Side-chain substitutions in a minibinder against a DUF4304 domain

The site on this DUF4304 domain-containing protein from Pseudomonadota posed a problem of mixed chemistry. An exposed strand offered backbone hydrogen bonds, while aromatic rings lay among charged and polar side chains. A binder had to cover the rings without leaving buried polar groups unpartnered.

Target sequence: MSREGDLMRKALRRHLLPALAHLGFVGKSSKFQRLLPDWQDLLAIQYFRYGGSFILEFGRRERGPLSTSWGPVVPEEKLDVVYISPGERGRLQETEAEARDLFAGFSFEGFGEDFSKYEALAMRVATLLPQVDAWLSQRVKGPNIHAL

Starting minibinder, 94 residues: DVLSQLKFVAVTKEEGDKLVARLFFEKELDEEIKKQISEAVKKELKGENVVVKFASKGSSPAELKLFDIPSDEVYNLYLKQEGDKIKAAVFYND

Co-folded model of the target and the binder:
């Protein structure tokens, strides 16, 4: 499980992160932002706690620090997707037809030591990024987008 | 829909391998709904030392202080309605 998780992360770094950068997202490993004149787009690669799958989660908010009724002001540079209300977020995941469970994560269970399987999945997810961009900018829900 | 009122959620790992799920809703929740959500979170995190905390805009200052995030280890919590039940999954960054 942790070895498969490490291989998946390596494949995502190789194939997904450059595609995110092409769209203007800046980050290191799993948390990214894209700054526009009026907007802050936040994106995270999120791994299931018990292993075997991941999703992308993202949202768009207005530029500037976050003031909340439940906590201290958070500077813009400290924000990540967890600070966007769940109802304002989108998730990139498997379609309902391809889903293996209720939460429909991209599964790498059973890939074992064959790194090419992790690469193929990472490259496929990279091809889905236009759906993320469309949802952030226009609220268009492509087949891989889950949002309220 | 009760889940549409959820404005903030996070799970943090704290001292003693304790996991604290913090959920902030627009309005105070009915106690039965809080129980359903707590059960779903604890079921997802079976075998973990889990505390679930709720707050809303009407919460006291002391309750809101409990929502200060004390750790950089933050997990995301997804809640989804499935029929008459609420289901949970926990994801992490890095």
């Amino acid at each position: 499980m942790s070895r498969e998780g490490d291989l998946m992360r390596k494949a995502l770094r190789r194939h997904l992160l450059p595609a995110l950068a092409h769209l203007g997202f800046v980050g290191k490993s799993s948390k990214f932002q894209r700054l526009l004149p009026d907007w802050q787009d936040l994106l995270a690669i999120q791994y299931f706690r018990y292993g075997g799958s991941f999703i992308l989660e993202f949202g768009r908010r207005e530029r500037g620090p976050l003031s909340t009724s439940w906590g201290p002001v958070v500077p813009e540079e400290k924000l990540d997707v967890v600070y966007i209300s769940p109802g304002e977020r989108g998730r990139l995941q498997e379609t309902e037809a391809e889903a293996r469970d209720l939460f429909a994560g991209f599964s790498f269970e059973g890939f074992g030591e064959d790194f090419s399987k992790y690469e193929a999945l990472a490259m496929r997810v990279a091809t889905l990024l236009p759906q993320v961009d469309a949802w952030l900018s226009q609220r268009v829900k492509g087949p891989n987008i889950h949002a309220l | 829909d009760v889940l549409s009122q959820l404005k903030f959620v996070a799970v943090t790992k704290e001292e003693g391998d304790k996991l604290v799920a913090r959920l902030f809703f627009e309005k105070e929740l009915d106690e039965e709904i809080k129980k359903q959500i707590s059960e779903a979170v604890k079921k997802e995190l079976k075998g973990e030392n889990v505390v679930v905390k709720f707050a809303s805009k009407g919460s006291s200052p002391a309750e809101l202080k409990l929502f200060d995030i004390p750790s950089d280890e933050v997990y995301n919590l997804y809640l989804k309605q499935e029929g008459d039940k609420i289901k949970a999954a926990v994801f992490y960054n890095d």

All structures were models, and every outcome was a prediction computed from them rather than a measurement. Each mutant was made from, and compared with, the best design so far. Substitutions always refer to the binder.

The first mutant combined Phe8Ile and Phe91Tyr. Phe8 had rested against target Trp70, Val82 and Tyr83, and Phe91, on the binder strand that paired with the target, against Gln46, Tyr47, Phe48 and Ile55. Under these substitutions, predicted affinity moved downward, and neither was kept. Tyr91 had the same neighbours, but Ile8 no longer reached Val82, and binder Phe24 slid from target Trp70 to Ser69. Thinner packing or an unpartnered hydroxyl could have been responsible.

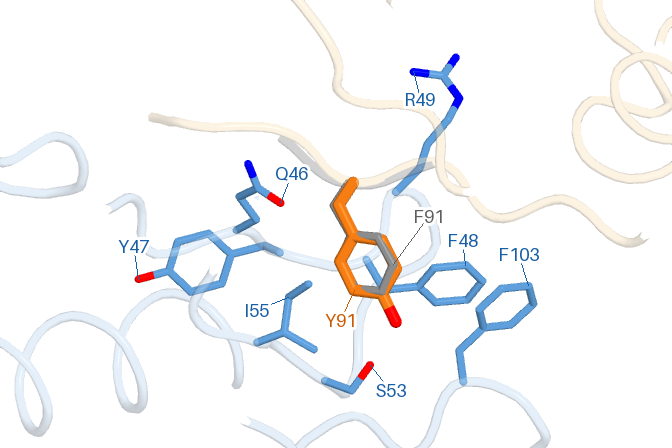
Phe91Tyr near target Gln46, Tyr47, Phe48 and Ile55, with the old side chain gray, the new one orange and target residues blue. Each close-up shows one of several predicted models, with close polar atoms joined by dashes; the description keeps to bonds found in a majority of the models.

Phe24Met and Tyr78Trp altered two strand positions. Phe24 had touched target Trp70, while Tyr78 had hydrogen-bonded to target Gln46 and Glu57 and lain against Ile55, Arg91 and Phe103. The result was a looser predicted binder than the starting design, which stayed in place. Met24 still met Trp70, but Trp78 retained only Arg91 and Phe103. The bulkier indole may have fitted this partly polar recess poorly.

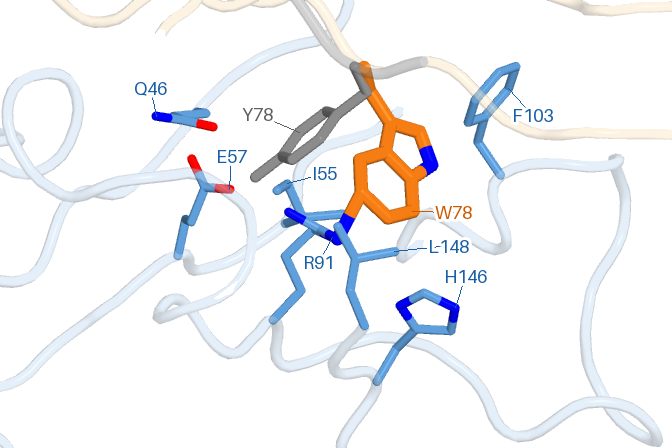
Tyr78Trp among target Gln46, Ile55, Glu57, Arg91 and Phe103.

Tyr92Asp and Asn93Ser lay near the C terminus. Tyr92 had paired its backbone with target Tyr47 and leaned on Tyr47, Phe48 and Arg49; Asn93 had touched target Lys31. With this pair, the modelled hold on the target tightened, and both were carried forward. Asp92 preserved the backbone pairing and formed a salt bridge with Arg49. Ser93 added a hydrogen bond to the backbone of target Ile45, and binder Glu48 gained one to target Tyr50. These polar links probably outweighed the lost ring packing.

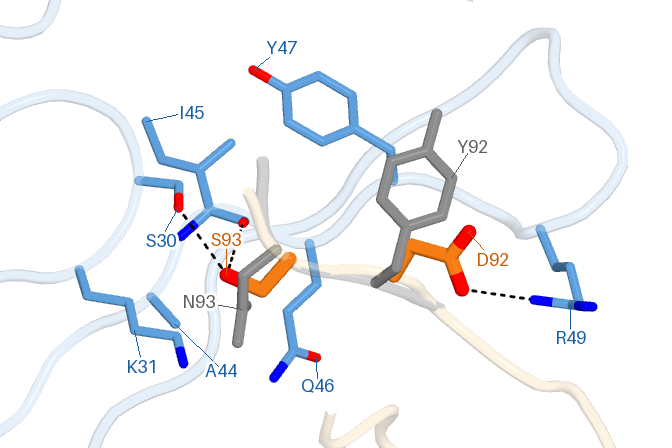
Tyr92Asp and Asn93Ser beside target Lys31, Ile45, Tyr47 and Arg49.

Next came Glu48Val and Asn76Gln. Glu48, in a loop, had engaged target Arg49 and Tyr50, and Asn76, on a strand, had hydrogen-bonded to target Gln46, Glu57 and Arg89. Predicted binding got far worse, and the mutant was dropped. Val48 only grazed Arg49, Gln76 made none of those hydrogen bonds, and the Asp92 salt bridge also disappeared. Valine could not replace a carboxylate, and glutamine's extra methylene probably pushed its amide out of register.

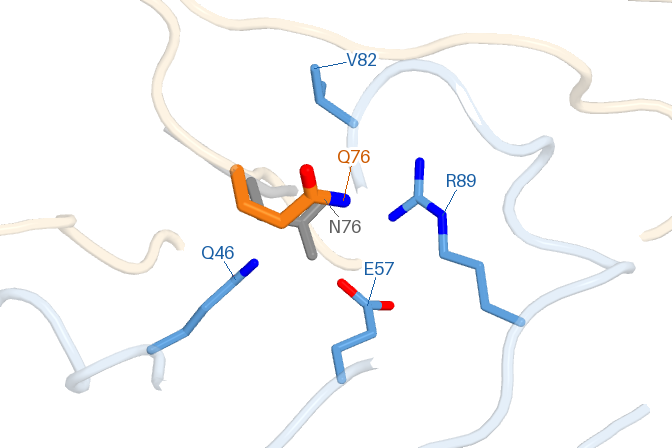
Asn76Gln with target Gln46, Glu57, Val82 and Arg89.

Leu3Phe, Glu44Ala, Leu64Lys and Phe91Trp were made together. Leu3 had had no stable partner, and the helix residues Glu44 and Leu64 had met target Phe48 and Tyr50, and Trp70, respectively. Phe91 had lain over target residues 46 to 48 and Ile55. Predicted affinity improved, and all four were adopted. Trp91 extended to target Ser53 and Phe54, Lys64 stayed on Trp70, and Phe3 remained unengaged. Ala44 largely withdrew from target Tyr50 as binder Leu45 bonded to it through the backbone and Lys46 settled against it. Either the wider ring or this rearrangement might have helped.

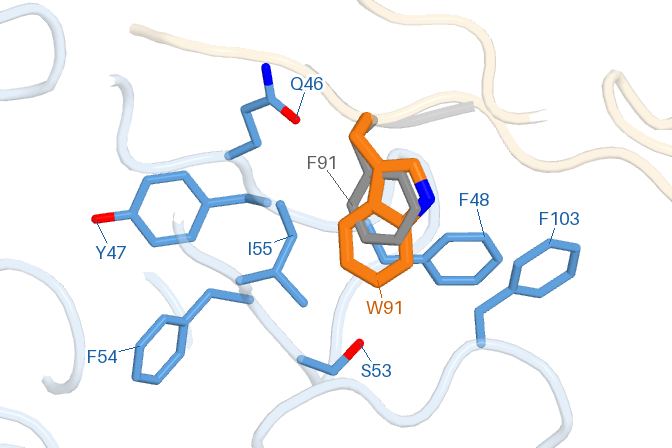
Phe91Trp against target Gln46, Tyr47, Phe48, Ser53, Phe54 and Ile55.

Leu45Ile and Asp68Glu changed the helix residue holding that backbone bond to target Tyr50 and a loop residue touching target Pro72. The computed interaction lost strength against the best design so far, so both were discarded. Glu68 still touched Pro72, but Ile45 scarcely reached Tyr50. A small displacement of the helix may have cost the hydrogen bond.

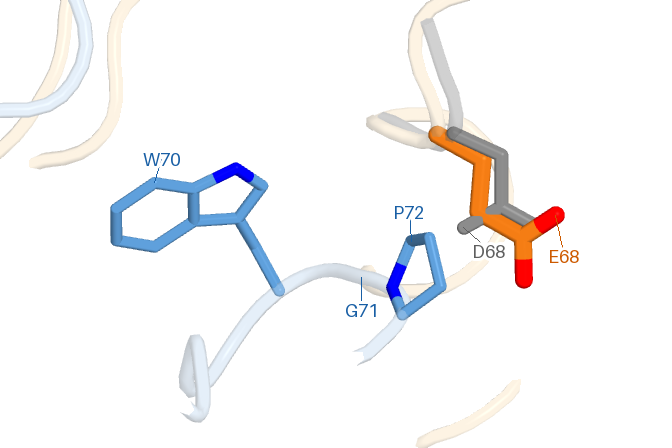
Asp68Glu beside target Trp70, Gly71 and Pro72.

Lys7Glu was paired with Leu45Val. Lys7, on the first strand, had made a backbone hydrogen bond to target Ser85, as Leu45 had to Tyr50. Under these changes, predicted affinity moved upward, and both were retained. The two backbone bonds survived, and Glu7 added a hydrogen bond to target Ser69. Binder Leu19, Glu48 and Lys57 also gained packing on target Arg49, Tyr50 and Ser69, respectively. The new acceptor and closer seating were plausible causes, though the two substitutions could not be separated.

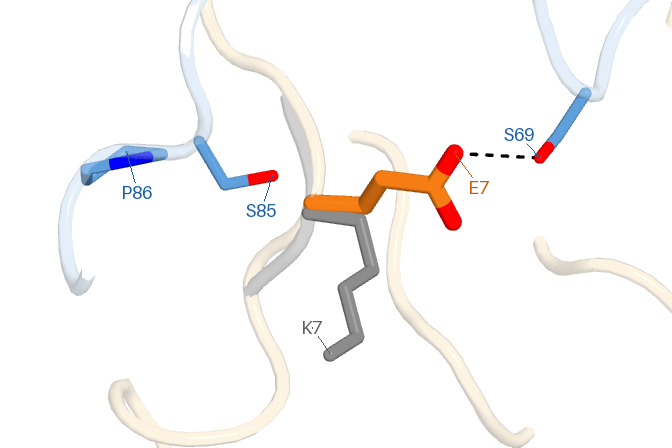
Lys7Glu near target Ser69, Ser85 and Pro86.

Lys46Tyr and Glu82Tyr replaced a loop residue lying on target Tyr50 and a strand residue lying on target Leu102. The result was predicted to be a far looser binder than the best design so far and was set aside. No reliable binding arrangement emerged, so the contacts could not explain the loss.

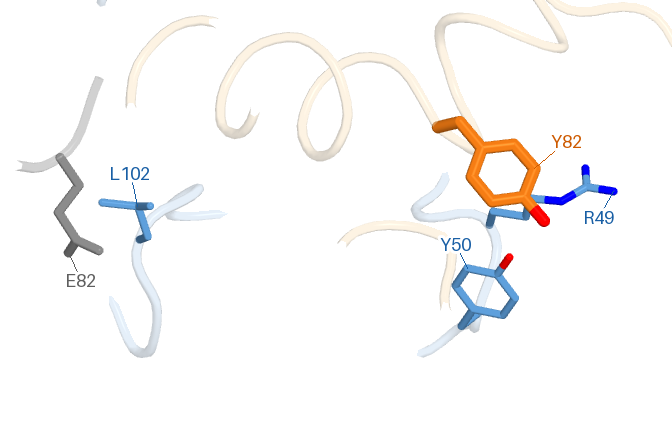
Glu82Tyr laid onto the earlier design's pose, with target Arg49, Tyr50 and Leu102.

Trp91Phe and Asp92Glu revisited the pairing strand. Trp91 had covered target residues 46 to 48, Phe54, Ile55 and Phe103, and Asp92 had bonded to target Tyr47 and Arg49. With these substitutions, the predicted hold was essentially unchanged, and neither was adopted. Phe91 gave up Phe54 and Phe103, although binder Lys80 picked up the latter, and Glu92 kept both the backbone pairing and the salt bridge. Either acid apparently served, and the indole's extra reach did not seem essential.

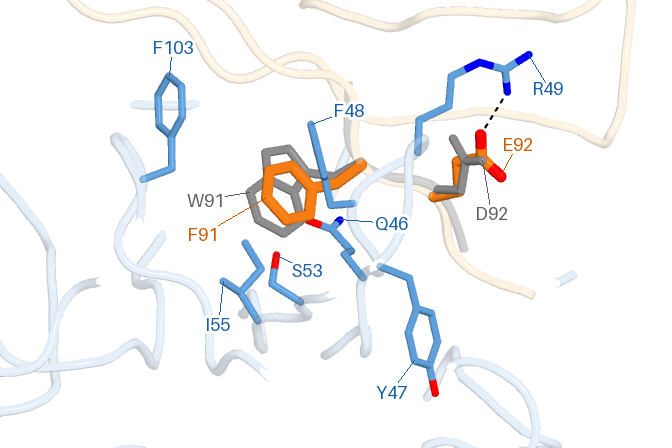
Trp91Phe and Asp92Glu with target Tyr47, Phe48, Arg49, Ile55 and Phe103.

Another mutant carried Glu7Asp, Phe24Tyr, Lys64Leu and Tyr78Ala. Glu7 had bonded to target Ser69 and Ser85, and Phe24 and Lys64 had flanked target Trp70. Tyr78 by now touched target Arg91 and Phe103 and hydrogen-bonded to His146. Predicted binding stayed about where it was, and the best design so far stood. Asp7 added a further hydrogen bond to Ser85, Tyr24 and Leu64 preserved their packing, and Ala78 kept only Phe103. Tyr78 was apparently dispensable here, unless gains elsewhere masked its removal.

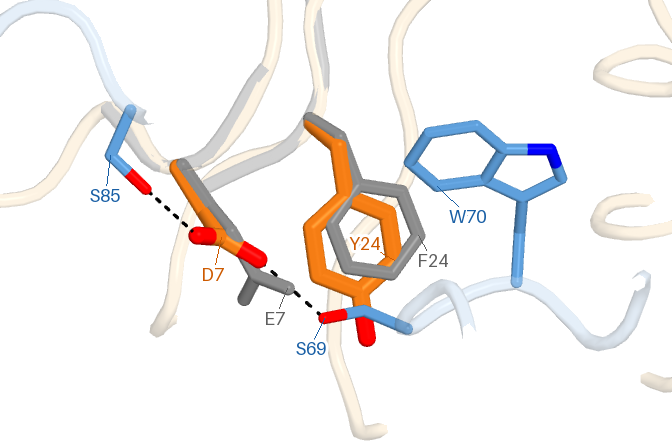
Glu7Asp and Phe24Tyr around target Ser69, Trp70 and Ser85.

Phe67Asp and Ala88Gly followed. Phe67, in the second helix, had both packed against target Trp70 and bonded to it through the backbone; Ala88, on a strand, had only brushed target Phe103. Predicted affinity was severely compromised, and the pair was rejected. Asp67 left Trp70 and just skimmed Pro72, while binder Phe24 and Lys57 lost target Ser69. A carboxylate was probably a poor cover for the indole, and glycine may have loosened the strand.

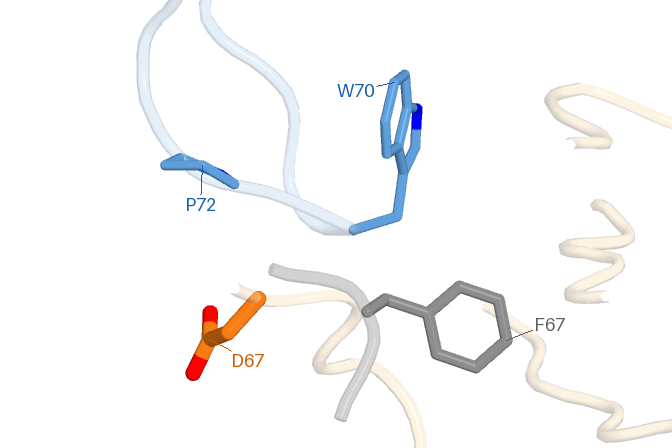
Phe67Asp next to target Trp70 and Pro72.

Leu6Arg, Lys46Arg, Lys80His and Ala89Lys came as a set. Loop residues Leu6 and Lys46 had touched target Pro86 and Tyr50. On the sheet, Lys80 had hydrogen-bonded to the backbone of target Leu102, and Ala89 had sat against target Phe48 and Phe103. The modelled interaction lost much of its strength, and none was kept. Both arginines maintained their packing, but His80 lacked the Leu102 bond. Lys89 placed a long, charged chain between two aromatic rings, possibly crowding them, since binder Trp91 lost Phe103.

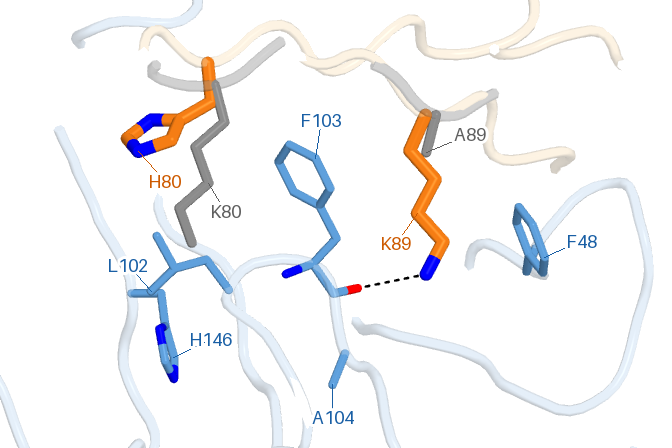
Ala89Lys and Lys80His near target Phe48, Leu102 and Phe103.

Glu7Lys, Phe8Lys, Val45Leu and Tyr78Asn were then combined. Glu7 and Val45 had bonded to the target's Ser69 and Ser85, and Tyr50, respectively; Phe8 had covered Trp70, Val82 and Tyr83; and Tyr78 had met Arg91, Phe103 and His146. Under these four, predicted affinity moved sharply downward, and they were abandoned. The bonds to Ser69, Tyr50 and His146 vanished, Lys8 made only glancing contacts, and binder Lys80 came close to the like charge of target Arg91. Since position 78 had tolerated alanine, uncovering the hydrophobic patch at position 8 seemed a likelier contributor.

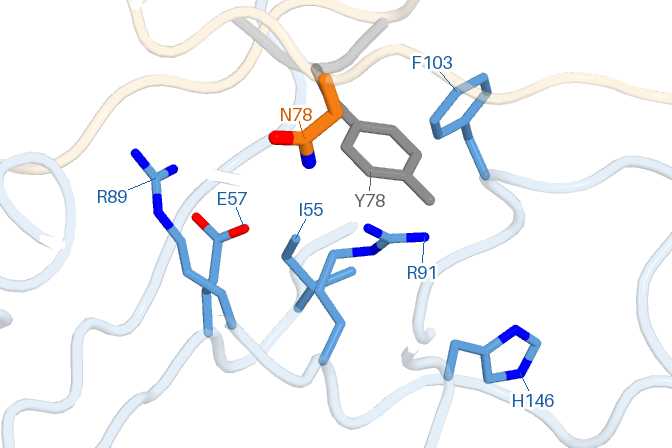
Tyr78Asn among target Glu57, Arg91, Phe103 and His146.

Leu6Arg was also tried with Glu82Thr. Leu6 had rested on target Pro86, and Glu82 on target Leu102. Here the mutant was predicted to bind far more loosely than the best design so far, which was retained. The binder shifted: Arg6 took over the Ser85 backbone bond from Glu7, Thr82 hardly reached Leu102, and Ser93 lost its bond to target Ile45. Added positive charge near target Arg89, or the shorter threonine, may have unsettled the fit.

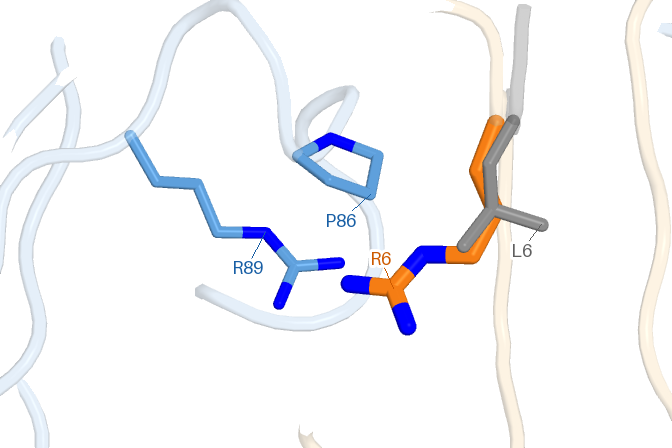
Leu6Arg beside target Pro86 and Arg89.

Phe24Asn, Glu48Asp, Phe67Asn and Glu82Gln altered the two rings on target Trp70, the acid engaging target Arg49 and Tyr50, and a contact with target Leu102. With these, the predicted hold loosened greatly, and the mutant was not taken forward. The model gave no trustworthy placement, so contacts offered no explanation, although stripping two rings from Trp70 was a reasonable suspect.

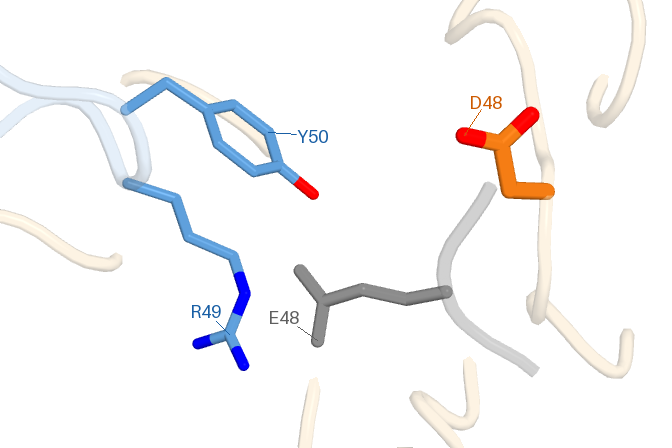
Glu48Asp laid onto the earlier design's pose, beside target Arg49 and Tyr50.

The best design overall carried Leu3Phe, Lys7Glu, Glu44Ala, Leu45Val, Leu64Lys, Phe91Trp, Tyr92Asp and Asn93Ser. It was predicted to bind far better than the start, with a confidently modelled interface.

Final sequence: DVFSQLEFVAVTKEEGDKLVARLFFEKELDEEIKKQISEAVKKAVKGENVVVKFASKGSSPAEKKLFDIPSDEVYNLYLKQEGDKIKAAVWDSD

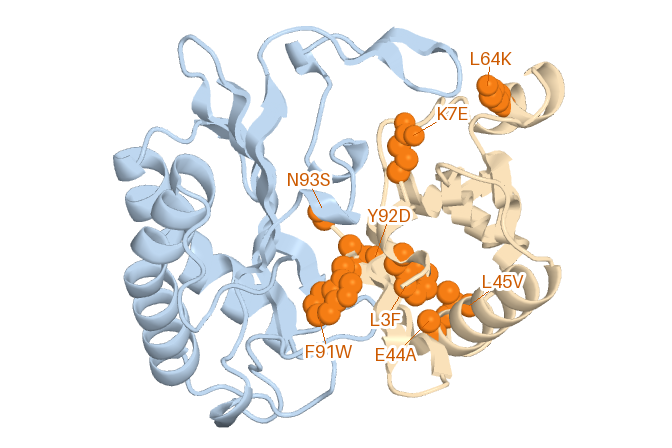
The whole final complex, with the target pale blue, the binder pale orange and side chains that differ from the start as orange spheres.

The predictions favored a binder strand at positions 90 to 92 paired with target Tyr47 and Arg49, carrying tryptophan or phenylalanine at 91 and either acid at 92. They favored binder Glu48 on target Arg49 and Tyr50, Asn76 among target Gln46, Glu57 and Arg89, and an acid at 7 for target Ser69. Target Trp70 was best covered by aromatic rings at binder positions 8, 24 and 67. Binder Ala89, Lys80 and Glu82 suited the patch around target Leu102 and Phe103, while Val45 and Ser93 accompanied predicted gains.

The predictions disfavored mutants with polar replacements for the rings around Trp70, arginine at 6, lysine at 89, a longer amide at 76, or substitutions at 48 or 82. Because every mutant carried several substitutions, these preferences remained inferences about individual positions.